# Mutating a minibinder against a bacterial DUF3990 domain-containing protein

The target, a bacterial DUF3990 domain-containing protein or one domain of it: MWLSLRTTLYHGTASEIQQVDVKLGRERKDFGKGFYMAVSKSQAIGMMHKKYRETIRRSKGKQDSAYAEKLYEITLNKDYMSRLNIKVFHTADLEWLDFVLMCREKGGMPHDYDMVVGPTADDDTAFCLKAYWDGLYGKVSSDAAKRILLNNLETENLGIQYYIGKQEVADQLIANIKAIEWR

The starting design, a 72-residue minibinder: SAFSEEHQEELDDQVADLMDKVGAIRGTEIDADSITLEELEGITAGAEADGPPERMRRLLPIHLAIVRKALA

Predicted structure:
């Protein structure tokens, strides 16, 4: 069974983007360090607001003209995408969870996929991960504890995101990046 | 532990977002030890007629314990 992948995606952020740089961002994210794009415009707007709040908190409220809520429409090169090694998670199941845990535990990009597509667990993720790794769901790494963690991540409300961790892939895959109105 | 400094920053952000919601309901400064399960349930219910989803109801005591510990 093949997956029909989208070529129009969205990225919400707290600063202006001139060019996608996969080396910016946190080391320990669901699919690895890199650039994330949302299928849903509304999800990207929500992430934009969240990133902006976090940025302002970490700057202790200091105003900086570089901080601004920005929404981007991303157009992918479909022909180039068809040649990529893509991992697709159709559902947030145990295979998906093991991948997410590996990426968050190891940091960086602990895999060699050109793109990863699937649910992301942004809401309540840190609470659930804290509880899981503290052993509140049972023995860490046990199937029982992972099934509780999976259930608590509330996968039915997760948005689908596209992840790129390789700069050469980002440079060739992204055909256009355009700021759009979000109000 | 696999719970890194980056994960702690993420947790701190989620706690801050939650405290903002509680503060908006109370209209006053928030002491983490004073937050009740009833308040968390009300926040997660929002405009939902049936209250929060069963998953969220199970999570609330765990989230509250984590919030109190993080803010202590």
């Amino acid at each position: 069974m093949w997956l029909s992948l989208r070529t129009t995606l969205y990225h919400g952020t707290a600063s202006e983007i001139q060019q996608v740089d996969v080396k910016l961002g946190r080391e320990r994210k669901d699919f690895g360090k890199g650039f994330y794009m949302a299928v849903s415009k509304s999800q990207a707007i929500g992430m934009m607001h969240k990133k902006y709040r976090e940025t302002i908190r970490r700057s202790k409220g200091k105003q900086d003209s570089a901080y601004a809520e920005k929404l981007y429409e991303i157009t992918l090169n479909k022909d180039y995408m068809s040649r990529l090694n893509i991992k697709v998670f159709h559902t947030a199941d145990l295979e998906w969870l093991d991948f997410v845990l590996m990426c968050r535990e190891k940091g960086g990009m602990p895999h060699d996929y050109d793109m990863v597509v699937g649910p992301t667990a942004d809401d309540d993720t840190a609470f659930c991960l804290k509880a899981y790794w503290d052993g509140l769901y049972g023995k860490v790494s046990s199937d029982a504890a992972k099934r509780i963690l999976l259930n608590n991540l509330e996968t039915e409300n997760l948005g689908i995101q596209y992840y790129i961790g390789k700069q050469e892939v980002a440079d060739q895959l992204i055909a256009n990046i355009k700021a759009i109105e979000w109000r | 532990s696999a719970f890194s400094e980056e994960h702690q920053e993420e947790l701190d952000d989620q706690v801050a977002d939650l405290m903002d919601k509680v503060g908006a309901i109370r209209g006053t400064e928030i002491d983490a030890d004073s937050i009740t399960l009833e308040e968390l349930e009300g926040i997660t219910a929002g405009a939902e007629a049936d209250g929060p989803p069963e998953r969220m109801r199970r999570l609330l005591p765990i989230h509250l314990a984590i919030v109190r510990k993080a803010l202590a």

The site centered on a target helix bearing Ala126, Phe127, Lys130 and Trp133. Around it lay arginines 26, 28, 53, 57, 58 and 104, along with acidic residues such as Asp124 and Glu154. The binder approached with helices 1 and 3, both of which met target Phe127. All structures and outcomes described here were computed, and none was tested experimentally.

1. V67I left predicted binding about the same. Binder Val67, in helix 3, rested against target Phe127, and isoleucine did likewise, its extra carbon finding no new partner. The starting sequence remained the working design.

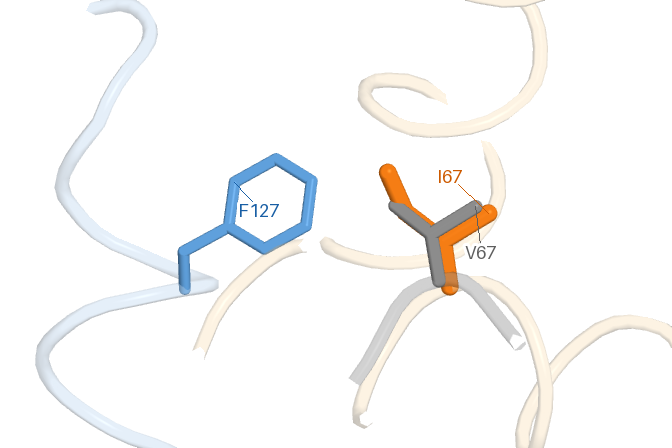
V67I beside target Phe127, with the old side chain in gray, the new one in orange and the target in blue. Only one of the repeated predictions is pictured each time, with dashes for its possible hydrogen bonds; the description keeps to bonds found in a majority of the models.

2. L59I+I66Y was predicted to be neutral and was set aside. In helix 3, binder Ile59 kept the contact with target Asn152 and added Asp124. Binder Tyr66 retained target Phe127, Lys130 and Ala131, reached Leu136 and hydrogen-bonded to Asp134. Losses elsewhere may have offset these gains, since binder Phe3 left target Leu129 and binder His63 left target Asp124.

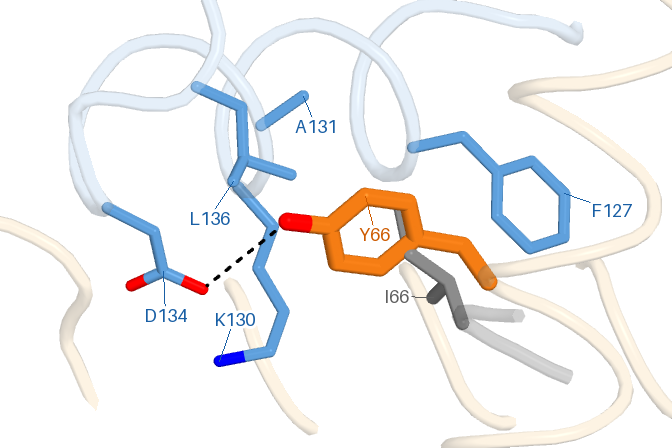
I66Y with target Phe127, Lys130, Ala131, Asp134 and Leu136.

3. S4L+E10I+L59P was predicted to bind far worse and was dropped. Binder Ser4 had touched target Arg28, Glu10 had formed a salt bridge with target Arg104, and Leu59 had met target Asn152. The candidate could not be placed reliably on the target. Losing the salt bridge and putting proline into helix 3 were both plausible causes, but neither was tested alone.

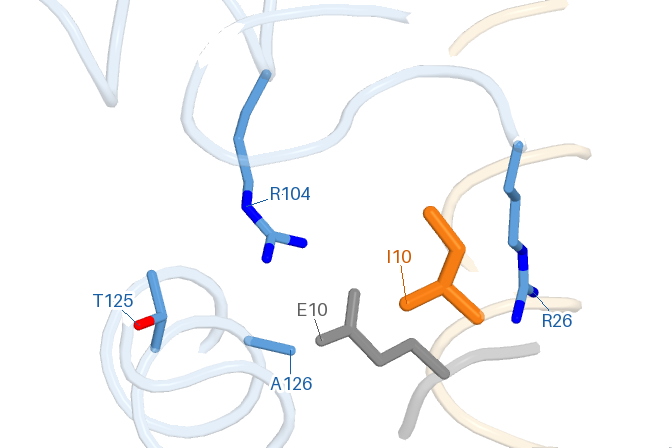
E10I with target Arg26, Arg104, Thr125 and Ala126.

4. F3R+L11A+Q14L was strongly disfavored by the calculation and was discarded. In helix 1, binder Phe3 and Leu11 had together covered target Ala126, Phe127, Leu129, Lys130 and Trp133, while Gln14 hydrogen-bonded to the target backbone. No dependable complex emerged. Adding a charge, shrinking a hydrophobic side chain and removing a hydrogen-bonding amide could each have contributed.

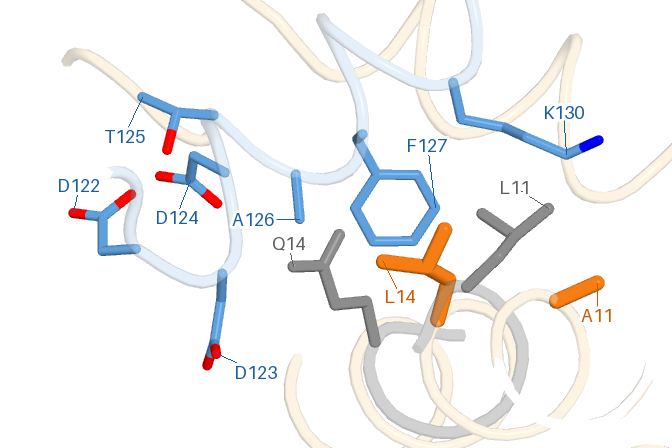
L11A+Q14L with the target's Asp122 to Phe127 stretch and Lys130.

5. With H7K+D13R, predicted binding was much weaker, and the working design stood. Binder His7 had contacted target Arg28, Arg104 and Trp133, and binder Asp13 had paired with target Arg26, Arg57 and Arg58. The new binding mode was uncertain. An arginine facing that basic cluster would probably be repelled, although the lysine may have shared the blame.

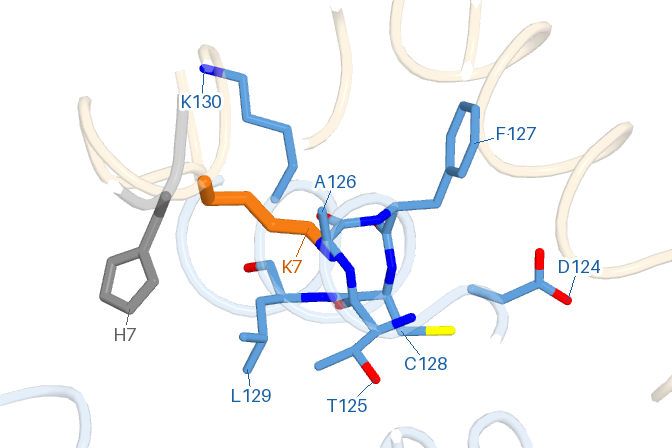
H7K, overlaid on the earlier design's pose, with the target's Asp124 to Lys130 stretch.

6. R55N made little difference to predicted affinity and was not kept. Binder Arg55, in helix 3, had made a salt bridge to target Glu154 and a hydrogen bond to the backbone of target Asn152. Asparagine still touched Glu154 and hydrogen-bonded to target Asp124 instead, apparently an even trade.

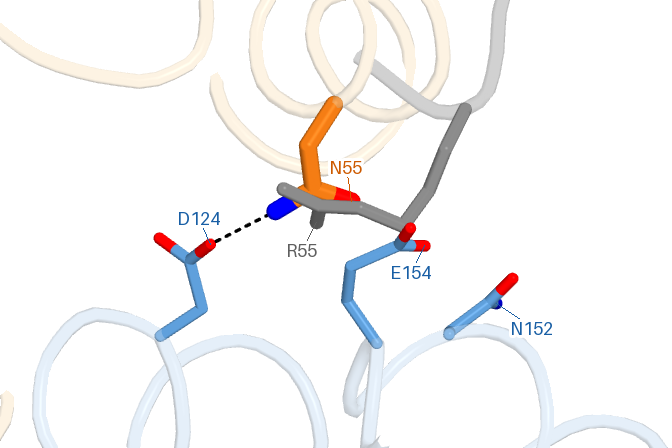
R55N with target Asp124, Asn152 and Glu154, the old binder overlaid on the new pose.

7. L11F was predicted to bind about as well as the working design, so leucine stayed. Both side chains lay against target Ala126, Phe127 and Lys130. The ring fitted without reaching anything new, while binder Phe3 and His63 lost touch with target Leu129 and Asp124, respectively.

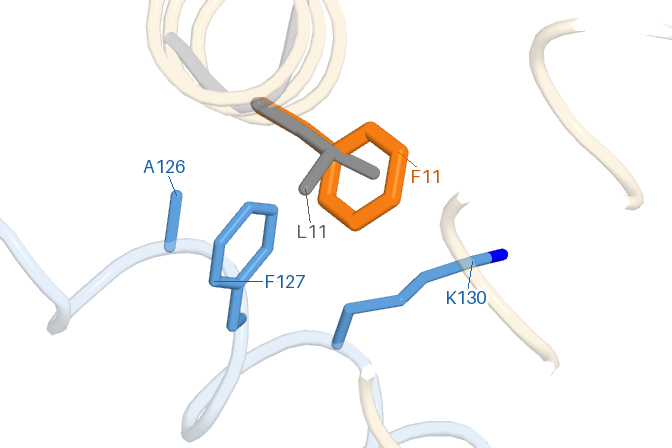
L11F against target Ala126, Phe127 and Lys130.

8. A2G was neither favored nor disfavored by the calculation and was left behind. Binder Ala2, at the start of helix 1, had leaned on target Glu105 and Trp133, whereas glycine only grazed them and Arg104. Binder His7 gained a hydrogen bond to that arginine. The alanine methyl seemed dispensable.

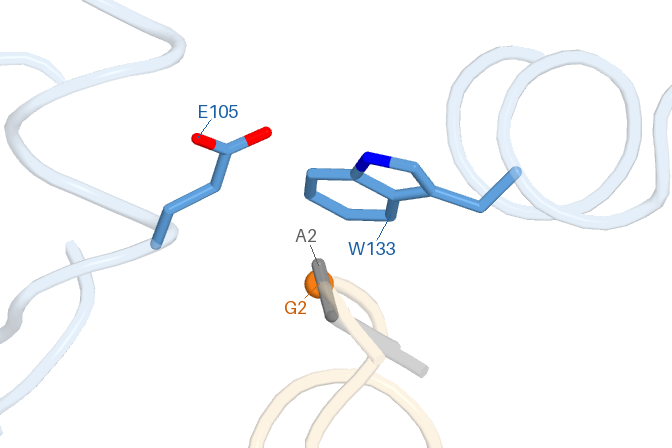
A2G near target Glu105 and Trp133.

9. H7F was predicted to be neutral and was not adopted. The side chain left target Arg28 and Arg104 for Ala126, Leu129 and Lys130, keeping Trp133. That less polar patch should suit phenylalanine, but binder Ala2, Phe3 and Ser4 all shed contacts, perhaps cancelling any benefit.

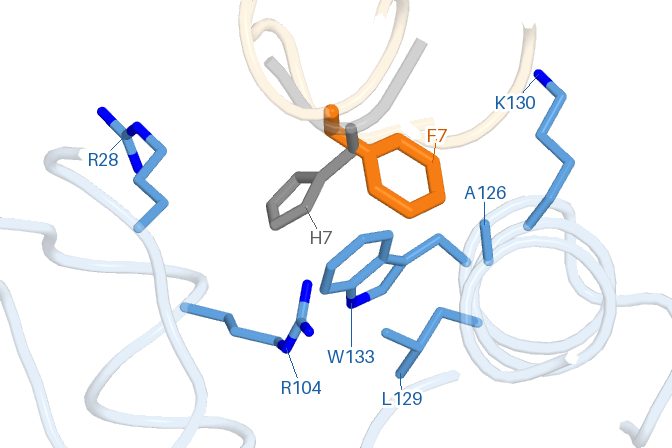
H7F with target Arg28, Arg104, Ala126, Leu129, Lys130 and Trp133.

10. Q14E was predicted to bind better and entered the working design. Binder Gln14 had hydrogen-bonded to the backbone of target Ala126 and Phe127, and glutamate extended this to Thr125. These residues begin a target helix, where free backbone NH groups welcome a carboxylate. This capping probably outweighed the nearby negative charge of target Asp124.

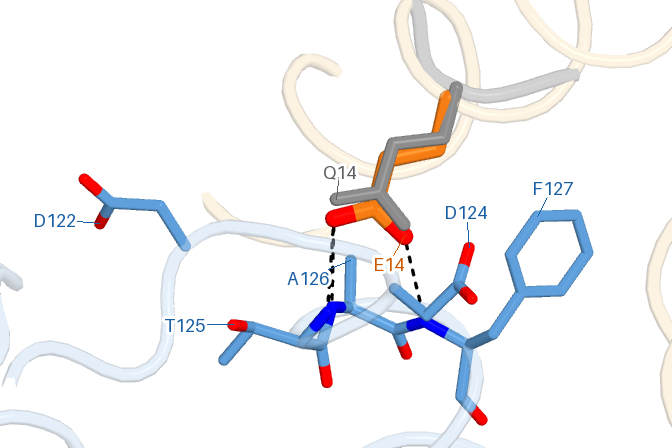
Q14E with target Asp122, Asp124, Thr125, Ala126 and Phe127.

11. P61E gave much higher predicted affinity and was carried forward. Neither residue made lasting contact with the target. Proline disrupts helical hydrogen bonding, so its removal may have let helix 3 settle better. Consistent with a shift, binder Leu59 and Ile62 came onto target Phe127 as Val67 withdrew, and Leu59 left target Asn152. Binder Lys69 traded its salt bridge with target Asp134 for simple packing.

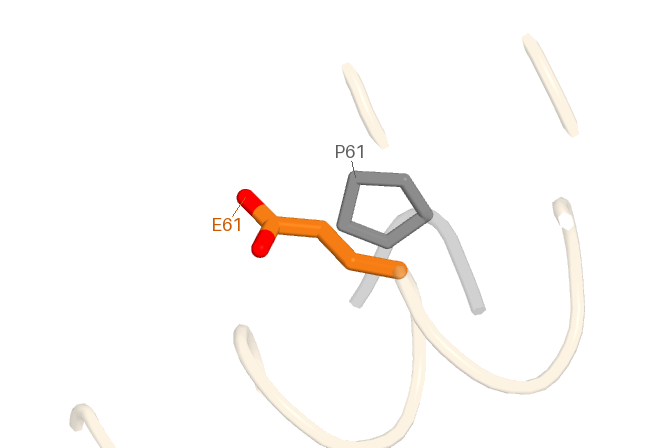
P61E, with no target residue near enough to draw.

12. H7L+H63Y was predicted to be beneficial, and both mutations were kept. At binder position 7, leucine exchanged target Arg28 and Arg104 for Ala126, Leu129 and Lys130, retaining Trp133. Binder Phe3 left target Lys130 and picked up Arg28, Arg104 and Glu105, while binder Ala2 disengaged. Binder Tyr63 met target Phe127 as histidine had. Better hydrophobic packing was a possible explanation, but phenylalanine at position 7 had reached the same patch without benefit, and neither mutation could be credited alone.

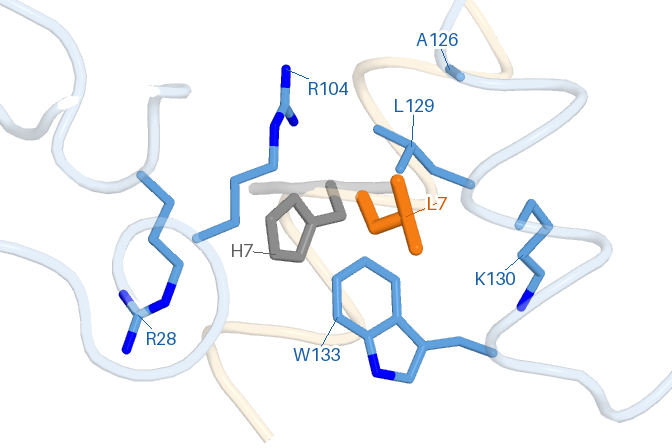
H7L with target Arg28, Arg104, Ala126, Leu129, Lys130 and Trp133.

13. For E14R+Y63F, predicted binding was far weaker, and the pair was rejected. By now binder Glu14 hydrogen-bonded to the backbone of target Asp124, Thr125 and Ala126 and formed a salt bridge with target Lys50. The candidate had no trustworthy placement. Reversing that charge seemed a likelier cause than removing the hydroxyl of binder Tyr63 beside target Phe127, though the two were not separated.

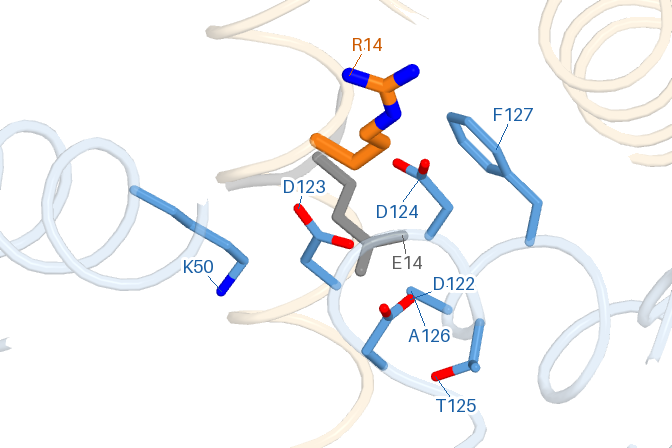
E14R with target Lys50 and the Asp122 to Phe127 stretch.

14. T28E left predicted affinity essentially unchanged and was not retained. This binder loop position had no persistent target partner before or after, which may explain the indifference. Elsewhere, binder Arg55 lost its packing against target Asp124.

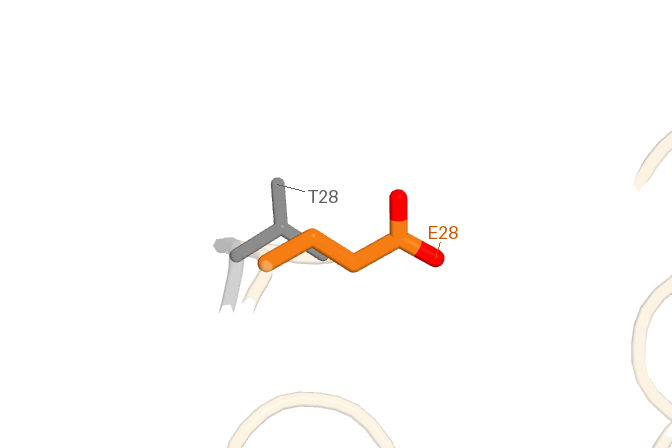
T28E, with no target residue close enough to show.

15. L11Y+R55K was predicted to be deleterious, so the working design stayed as it was. Binder Tyr11 kept leucine's contacts with target Ala126, Phe127 and Lys130. Binder Lys55 preserved a salt bridge to target Asp124 but lacked arginine's hydrogen bond to the backbone of target Asp123. Binder Ile66 also slipped from target Phe127 toward Leu136. These losses, or a hydroxyl in a nonpolar patch, may have outweighed new hydrogen bonds from binder Glu6 and Gln8.

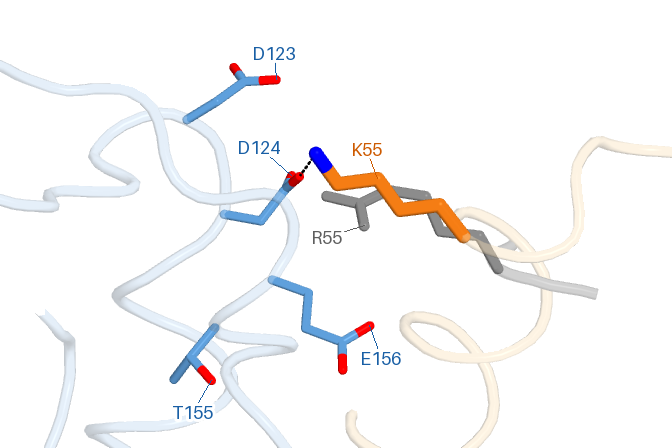
R55K with target Asp123, Asp124, Thr155 and Glu156.

16. D33E+G46N+P52I was favored by the calculation and became the working design. Binder positions 33 and 52 lay in loops and 46 in helix 2, and none engaged the target consistently before or after. Binder Glu14 gained packing against target Lys50, but the contacts hardly explained the result. An effect on the binder's own fold was possible.

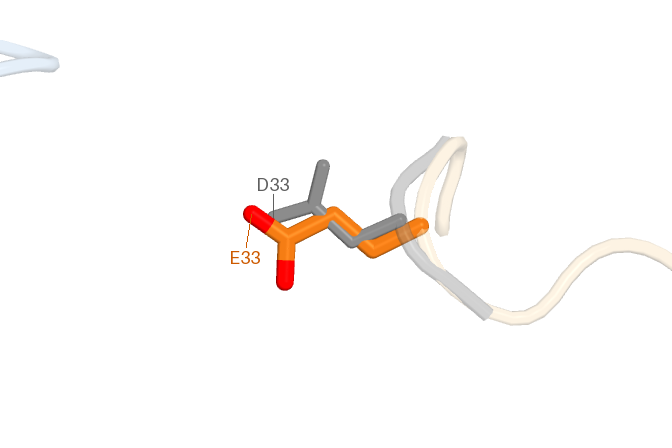
D33E, with no target residue within drawing range.

17. With I66V, predicted binding hardly moved, and isoleucine was retained. The shorter side chain kept target Lys130 and Ala131 but no longer reached Phe127, suggesting that this particular contact was expendable. Binder Glu10 gained packing with target Ala126, while binder Glu14 lost it with target Lys50.

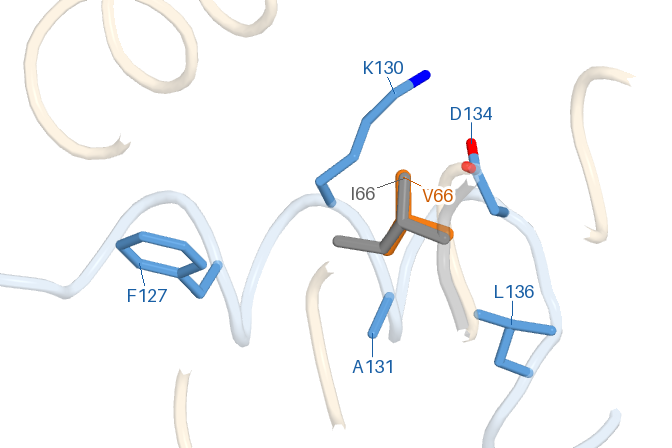
I66V with target Phe127, Lys130, Ala131, Asp134 and Leu136.

18. E14Y lowered predicted affinity and was not kept. Tyrosine hydrogen-bonded to target Lys50 and the backbone of target Asp122, and still touched Ala126 and Phe127. It gave up glutamate's salt bridge and its hydrogen bonds at the start of the target helix, which suggested that added bulk could not replace the cap.

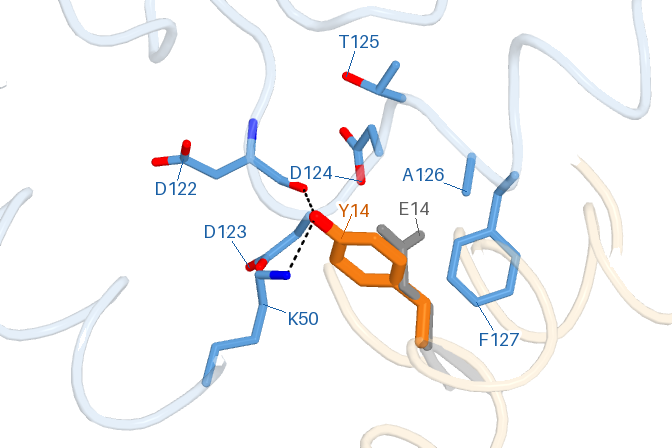
E14Y with target Lys50 and the Asp122 to Phe127 stretch.

The best design carried H7L+Q14E+D33E+G46N+P52I+P61E+H63Y and was predicted to bind far better than the start, with a confidently modelled interface.

Its sequence: SAFSEELQEELDDEVADLMDKVGAIRGTEIDAESITLEELEGITANAEADGIPERMRRLLEIYLAIVRKALA

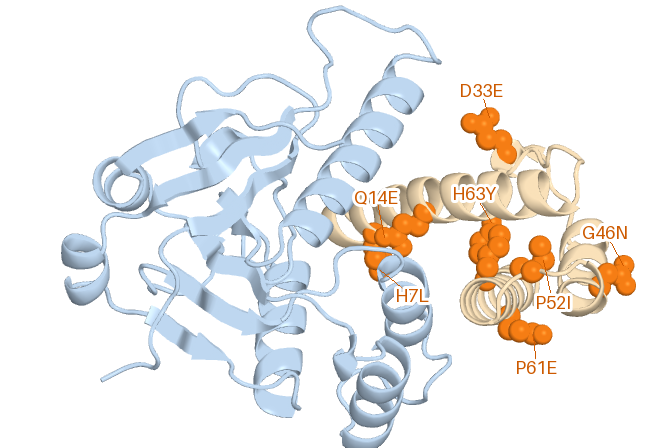
The final complex, with the target in pale blue, the binder in pale orange and the mutated side chains as orange spheres.

Overall, the predictions favored a binder that capped the target's central helix and surrounded its Phe127. Glutamate at binder position 14 supplied the cap and paired with target Lys50, outperforming glutamine and tyrosine. Binder Leu11, Val15, Leu18, Leu59, Ile62, Tyr63 and Ile66 formed a hydrophobic wall around target Phe127, while binder Phe3 and Leu7 covered target Trp133. Modest hydrophobic swaps at binder positions 11, 66 and 67 were tolerated without gain.

Around that core, the favored design matched charges. Acidic binder residues 6, 10, 13 and 17 faced target arginines, and binder Arg55 and Arg58 faced the acidic patch of target Asp124 and Glu154. The predictions argued against proline in helix 3, even away from the interface. Less certainly, because those mutations came in groups, they also disfavored positive charge at binder positions 13 and 14, loss of the acid at 10, and loss of the large hydrophobic side chains at 3 and 11.